# Reshaping a nanobody interface with FlgN

The target is the flagellar biosynthesis protein FlgN from Erwiniaceae: MMQTLLTTLIKLQDTLNELDAVLAEEIKQLSHAQVNAVALQQLSDIKSSLLATLAWHDEQRKQTEKDLHLQAPYEQQPTLMGHWNRILQSTQKARDMNLQASHLLDIHMKKLQSFSKILNKSAASPGLYTAGGQSENNGKARAYNITI

The starting binder is a nanobody: QVQLVESGGGLVQAGGSLRLSCAASGSTSNIYSMGWYRQAPGKQRELVAAITFSGSTKYADSVKGRFTISRGNAKNTVYLQMNSLSVEDTAVYYCAAARSISLKKLSRESGIDYWGQGTQVTVSS

Predicted complex (target, then binder):
Amino acid sequence: MMQTLLTTLIKLQDTLNELDAVLAEEIKQLSHAQVNAVALQQLSDIKSSLLATLAWHDEQRKQTEKDLHLQAPYEQQPTLMGHWNRILQSTQKARDMNLQASHLLDIHMKKLQSFSKILNKSAASPGLYTAGGQSENNGKARAYNITI
Amino acid sequence: QVQLVESGGGLVQAGGSLRLSCAASGSTSNIYSMGWYRQAPGKQRELVAAITFSGSTKYADSVKGRFTISRGNAKNTVYLQMNSLSVEDTAVYYCAAARSISLKKLSRESGIDYWGQGTQVTVSS
């Protein structure tokens, strides 16, 4: 039973390590002047799958905690506490990288909106223009509040 | 369920060039990185070069500037262009594939999910 919780924490860490690699690639792709939309879509699909896997392992952790009458941060189990602290650090790093990726994406989306305005010279879309810098561009597409 | 097939190995004189190819077949949808390892007689297998589906690369220091890894039009094929070959490049070259995009993970044998059978490269002086 204690081994089951340790295994779950290791799987959480492994999933976060893969997420780190995906986020690093996403940031790299978004840092190019010309973005590769196919690569970004594939990275987004992988990221969504990893987030689902992370959520599943996190639910297994909570259930195993109930079965063992344990709670994070596992102050009386130093091995579990060590794994948990690394998971927290990796989670914060993933949040920071996800915010960086969201910011880079917003820059590219603003460029595309600018091109659309130039090409779209007819009066067909006057409502898309905003002079106040008001942006409906948030990091909404990814729900970047990653929680364990 | 993934098969990796290498080709292009052989005998070449020092200073020469070879191009290795590797094609992956089977259940390849989750292959996110591919690369090349090599094993010289009596030595441990070592990473030569790796590439992700998004084009990021990693090279061993001993081959930087001489070897180039690239992907074919389909993401299930990789090539290794080996220039300025020396006797120290003589080895069996193995295609490697992983279900991870992490090049750090790919640079360890434990991070490799699939291996090819290997192709011999022999560089004569």

All structures and binding outcomes here are computed, and none is measured. Numbering runs sequentially along each chain, without an antibody scheme.

The site is helical, with polar residues beside a hydrophobic patch. From the binder's CDR1 loop, Tyr32 rests on target Ile46. In CDR2, Phe53 covers target Gln42, Leu43 and Ile46, while Ser54 and Ser56 hydrogen-bond to target Glu25. In CDR3, Ile101 lies against target Ala21, Val22 and Glu25, while Ser100 and Lys105 engage target Glu18.

Each variant is built from, and compared with, the best design so far, called the incumbent. Residues belong to the binder unless marked as the target's.

## The CDR loops around target Glu25 and Ala21

What follows from swapping serine 54 to arginine?

Result: Predicted binding is greatly reduced. Ser54 hydrogen-bonds to target Glu25 and, through its backbone, to target Gln29. With arginine, the binder cannot be placed reliably. The charge should suit a glutamate, so the long side chain probably lacks room.

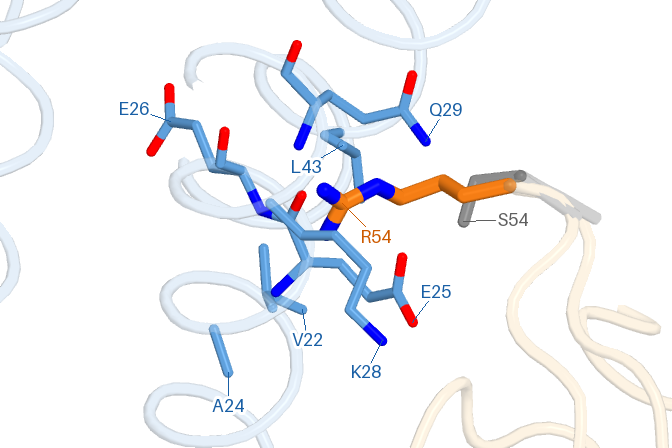
Serine 54 to arginine, overlaid on the incumbent's pose near target Glu25 and Gln29, with the old side chain gray, the new one orange and target residues blue. Here and below, any dashes link polar atoms that lie close in one sampled model; the text follows the consensus of the predictions, so the two can differ.

How does serine 102 to asparagine fare?

Result: It is predicted to improve binding, and the variant becomes the incumbent. Serine only grazes target Ala21, whereas asparagine settles against it, suggesting that the extra reach closes a gap.

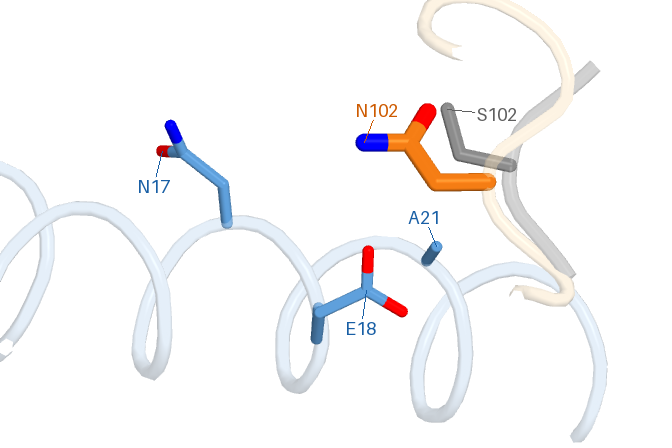
Serine 102 to asparagine, beside target Asn17, Glu18 and Ala21.

What if phenylalanine 53 to methionine accompanies serine 54 to glycine?

Result: The variant is predicted to bind far worse. In the incumbent, Phe53 spans target Ala39, Gln42, Leu43 and Ile46, and Ser54 bonds to target Glu25. No dependable bound arrangement emerges after the swaps. Losing either the flat ring or the hydroxyl could be responsible.

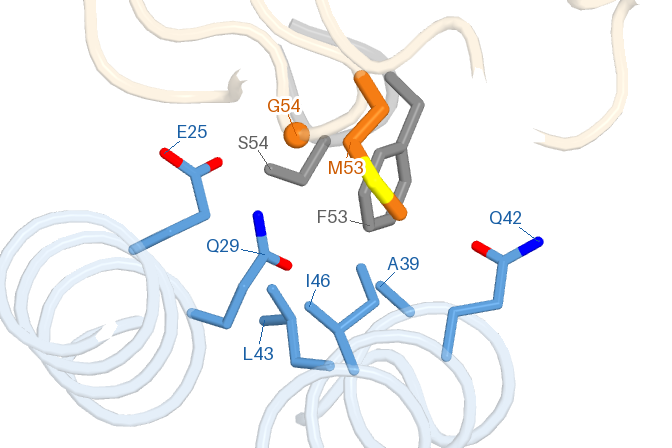
Phenylalanine 53 to methionine and serine 54 to glycine, with target Glu25, Leu43 and Ile46.

What comes of pairing tyrosine 32 to valine with isoleucine 101 to asparagine?

Result: Predicted binding is much weaker, and the binder's position becomes uncertain. Valine shortens the side chain that reaches target Ile46, while asparagine puts a polar amide where isoleucine meets the nonpolar target Ala21 and Val22. Their effects cannot be separated.

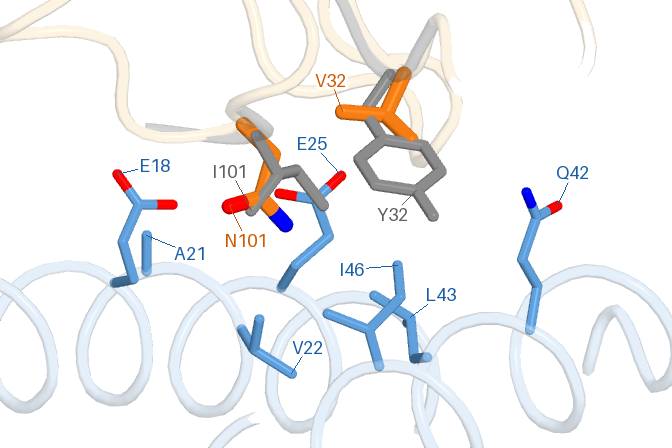
Tyrosine 32 to valine and isoleucine 101 to asparagine, overlaid on the incumbent's pose near target Ala21, Val22 and Ile46.

How do serine 54 to threonine and serine 56 to threonine act together?

Result: Predicted binding is improved, and both swaps carry forward. Threonine keeps the hydroxyl and adds a methyl group. Both residues still hydrogen-bond to target Glu25, and Thr56 to target Lys28. Position 54 trades its contact with target Gln29 for packing against target Leu43, while Thr52 loses a hydrogen bond to target Glu25. The new nonpolar contact may outweigh those losses, though neither swap is tested alone.

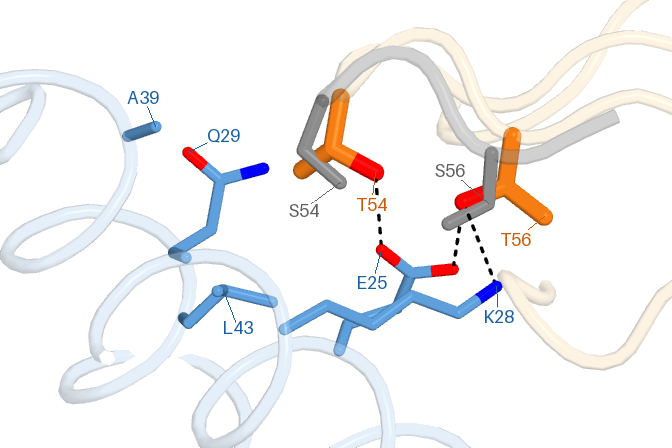
Serines 54 and 56 to threonine, near target Glu25, Lys28 and Leu43.

## The central helical face and target Glu18

What does serine 100 to asparagine do?

Result: It is predicted to impair binding severely. Either residue hydrogen-bonds to target Glu18, so the contacts do not explain the loss. The position may simply favor a small side chain.

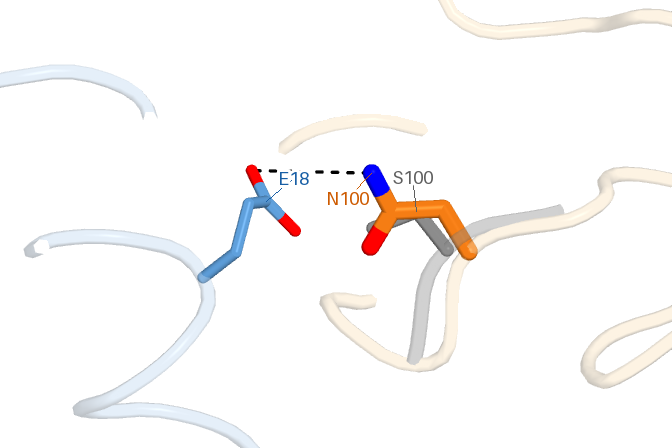
Serine 100 to asparagine, beside target Glu18.

How does the interface respond to isoleucine 101 to tryptophan?

Result: Predicted binding falls sharply. Isoleucine fits against target Ala21, Val22 and Glu25, but tryptophan yields no trustworthy complex. Its broad indole ring is probably too bulky for this spot.

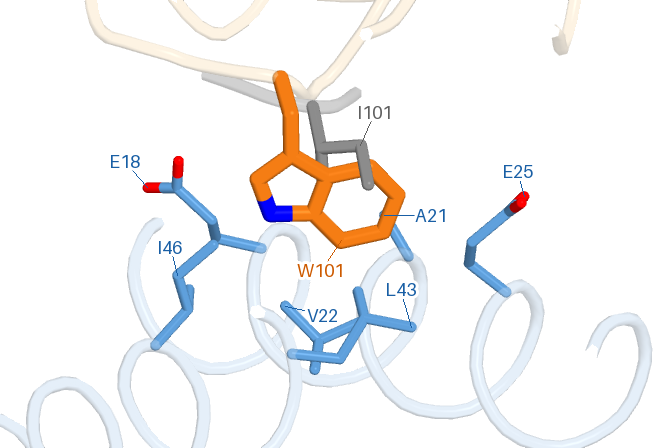
Isoleucine 101 to tryptophan, near target Ala21, Val22 and Glu25.

And what about isoleucine 101 to leucine?

Result: Predicted binding is essentially unchanged, so the incumbent stays. Leucine, equal in size but differently branched, holds on to target Val22 while losing target Ala21 and Glu25. Asn102 also leaves target Ala21. The contact with target Val22 may be the one that matters most.

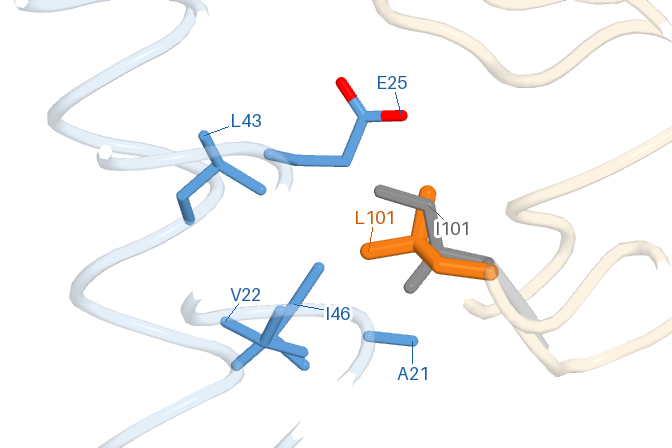
Isoleucine 101 to leucine, with target Ala21, Val22 and Glu25.

What is the effect of threonine 54 to tyrosine?

Result: The variant is predicted to bind much worse. Threonine bonds to target Glu25 and touches target Leu43, whereas tyrosine leaves the binding geometry unresolved. Its hydroxyl sits at the far end of a large ring, and crowding is a plausible cause, as with arginine.

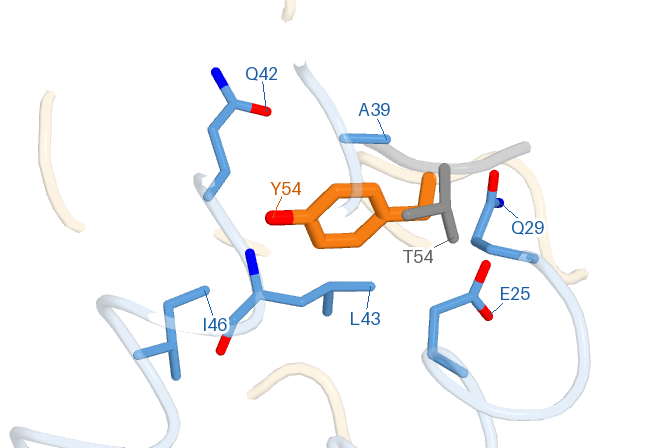
Threonine 54 to tyrosine, near target Glu25, Gln29 and Leu43.

What happens with threonine 54 to asparagine plus isoleucine 101 to valine?

Result: Predicted binding is reduced. Val101 keeps isoleucine's partners, and Asn54 hydrogen-bonds to target Glu25 and Gln29 but gives up target Leu43. Thr52 gains contact with target Glu25, and Phe53 with target Ala39. These additions may not repay the nonpolar surface removed at either position.

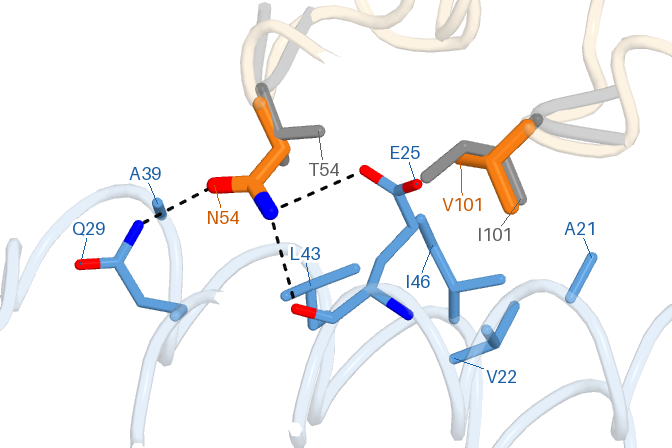
Threonine 54 to asparagine and isoleucine 101 to valine, with target Val22, Glu25, Gln29 and Leu43.

## The charged flanks and their neighbors

Where does lysine 105 to arginine lead?

Result: Predicted binding is stronger, and Arg105 joins the incumbent. Lysine forms a salt bridge with target Glu18, which arginine hardly contacts despite keeping the positive charge. The contacts leave this gain unexplained.

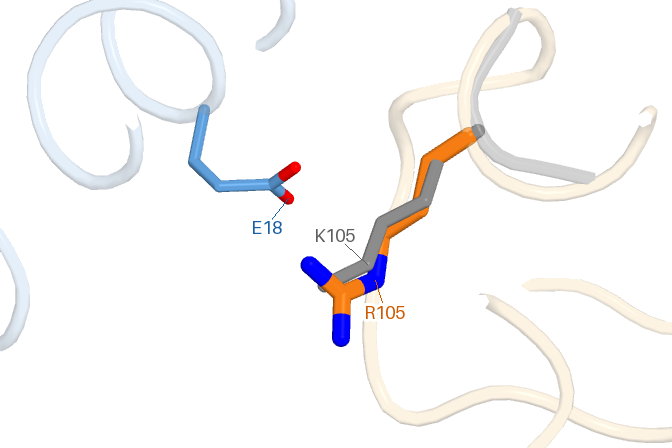
Lysine 105 to arginine, beside target Glu18.

How does threonine 56 to histidine compare?

Result: The swap is predicted to impair binding. Threonine hydrogen-bonds to target Glu25 and Lys28, while histidine only brushes them. A compact hydroxyl can donate to glutamate and accept from lysine, an arrangement the ring apparently cannot reproduce here.

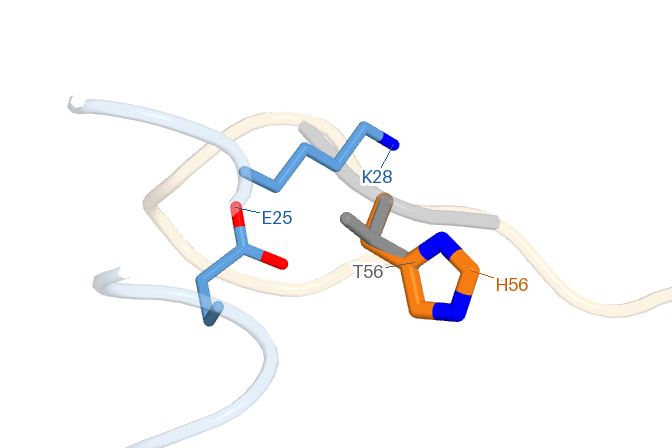
Threonine 56 to histidine, near target Glu25 and Lys28.

What if tyrosine 32 to glutamate comes with serine 100 to histidine?

Result: Predicted binding is far weaker. Glu32 still lies against target Ile46, but His100 forfeits the hydrogen bond to target Glu18. Thr56 loses its bond to target Lys28 and Ile101 its contact with target Ala21, although Arg105 now leans on target Glu18. Bulk at 100 would fit the asparagine outcome, but adding negative charge near an acidic site may also hurt.

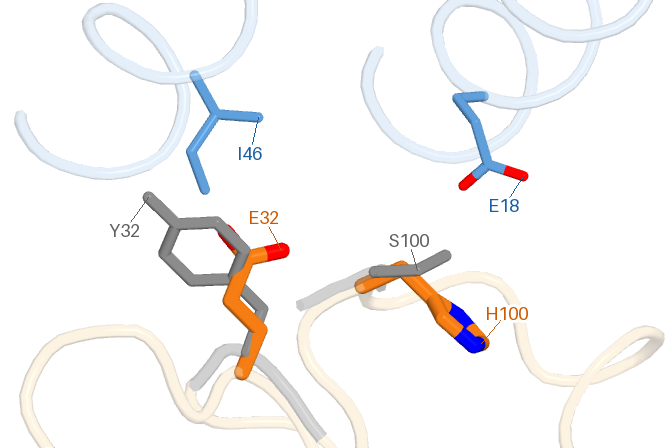
Tyrosine 32 to glutamate and serine 100 to histidine, with target Glu18 and Ile46.

How does isoleucine 101 to leucine fare alongside asparagine 102 to leucine?

Result: This variant is predicted to bind worse. Leu101 again retains only target Val22. Leu102 touches target Asn17 and Ala21 but cannot form the hydrogen bond that Asn102 now makes to target Glu18. Since Leu101 alone is neutral in an earlier incumbent, position 102 is the likelier cause.

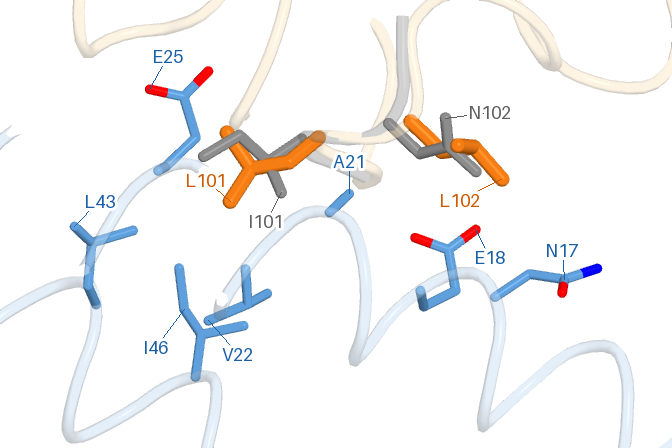
Isoleucine 101 and asparagine 102 to leucine, near target Asn17, Glu18, Ala21 and Val22.

## CDR1, CDR2 and the patch around target Ile46

What do tyrosine 32 to arginine and threonine 56 to serine yield?

Result: Predicted binding is weaker. Arg32 still meets target Ile46, Ser56 still bonds to target Glu25 and Lys28, and the Ile101 backbone gains a hydrogen bond to target Glu18. Nothing in these contacts accounts for the decline.

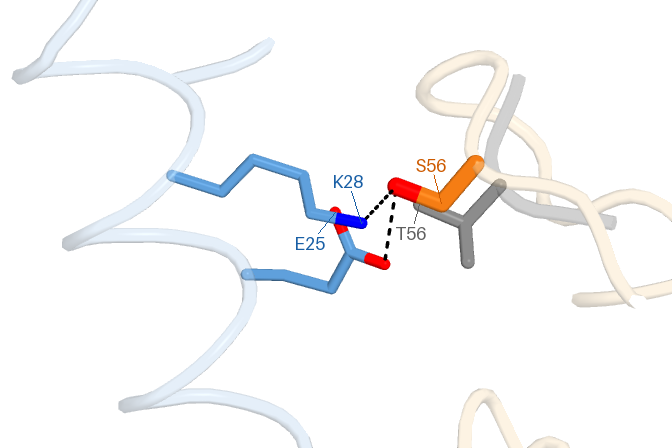
Threonine 56 to serine, beside target Glu25 and Lys28.

What follows from tyrosine 32 to asparagine with threonine 52 to isoleucine?

Result: The variant is predicted to bind better and becomes the incumbent. Asn32 exchanges packing against target Ile46 for a hydrogen bond to target Gln42, a natural pairing of amides. Thr52 has no consistent partner, whereas Ile52 rests against target Glu25. Phe53 also regains target Ala39. Either swap, or both, could supply the benefit.

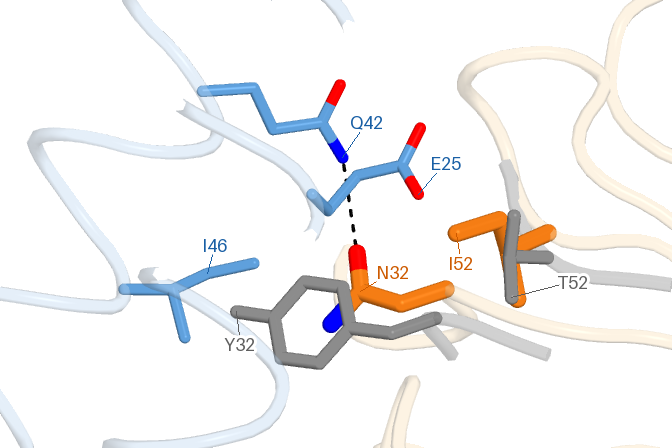
Tyrosine 32 to asparagine and threonine 52 to isoleucine, with target Glu25, Gln42 and Ile46.

How do phenylalanine 53 to leucine and threonine 54 to leucine perform?

Result: Predicted binding drops steeply, with no convincing docked structure. Phe53 covers target Ala39, Gln42, Leu43 and Ile46, while Thr54 bonds to target Glu25 and nestles against target Gln29 and Leu43. Leucine offers neither ring nor hydroxyl, suggesting that hydrophobicity alone is insufficient for this pair.

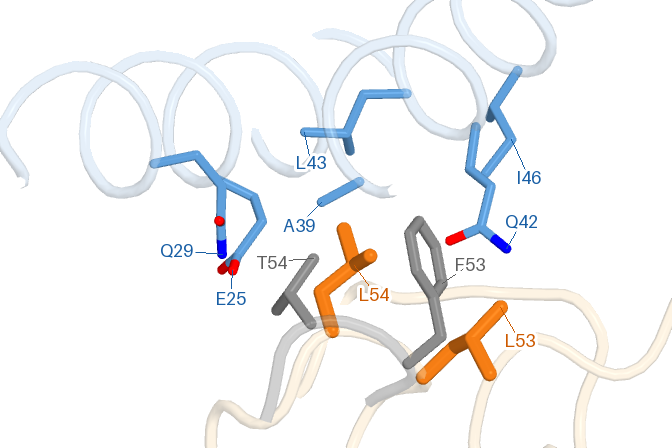
Phenylalanine 53 and threonine 54 to leucine, near target Glu25, Gln42, Leu43 and Ile46.

## The whole interface

The best design overall is: QVQLVESGGGLVQAGGSLRLSCAASGSTSNINSMGWYRQAPGKQRELVAAIIFTGTTKYADSVKGRFTISRGNAKNTVYLQMNSLSVEDTAVYYCAAARSINLKRLSRESGIDYWGQGTQVTVSS

It carries the swaps to Asn32, Ile52, Thr54, Thr56, Asn102 and Arg105. Its interface is modelled with confidence, and its predicted binding is far stronger than the starting nanobody's.

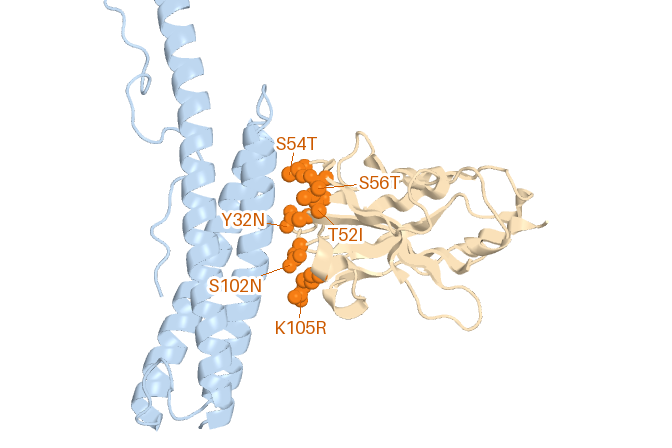
The final complex, with the target pale blue, the binder pale orange and side chains that differ from the start as orange spheres.

The predictions favor small hydroxyl side chains facing the target's glutamates: Thr54 and Thr56 at target Glu25, and Ser100 at target Glu18. Beside them, they favor the Phe53 ring over target Leu43 and Ile46, although it is only ever replaced together with position 54, and isoleucine or leucine at 101 against target Val22. Asn102 suits target Glu18 and Ala21, Asn32 and Ile52 are favored as a pair, and arginine is preferred to lysine at 105 without an evident contact to explain it.

The predictions argue against large side chains at 54, tryptophan at 101, and giving up the hydroxyl at 56 or 100. At this site, they appear to reward compact residues that combine a hydrogen bond with close packing.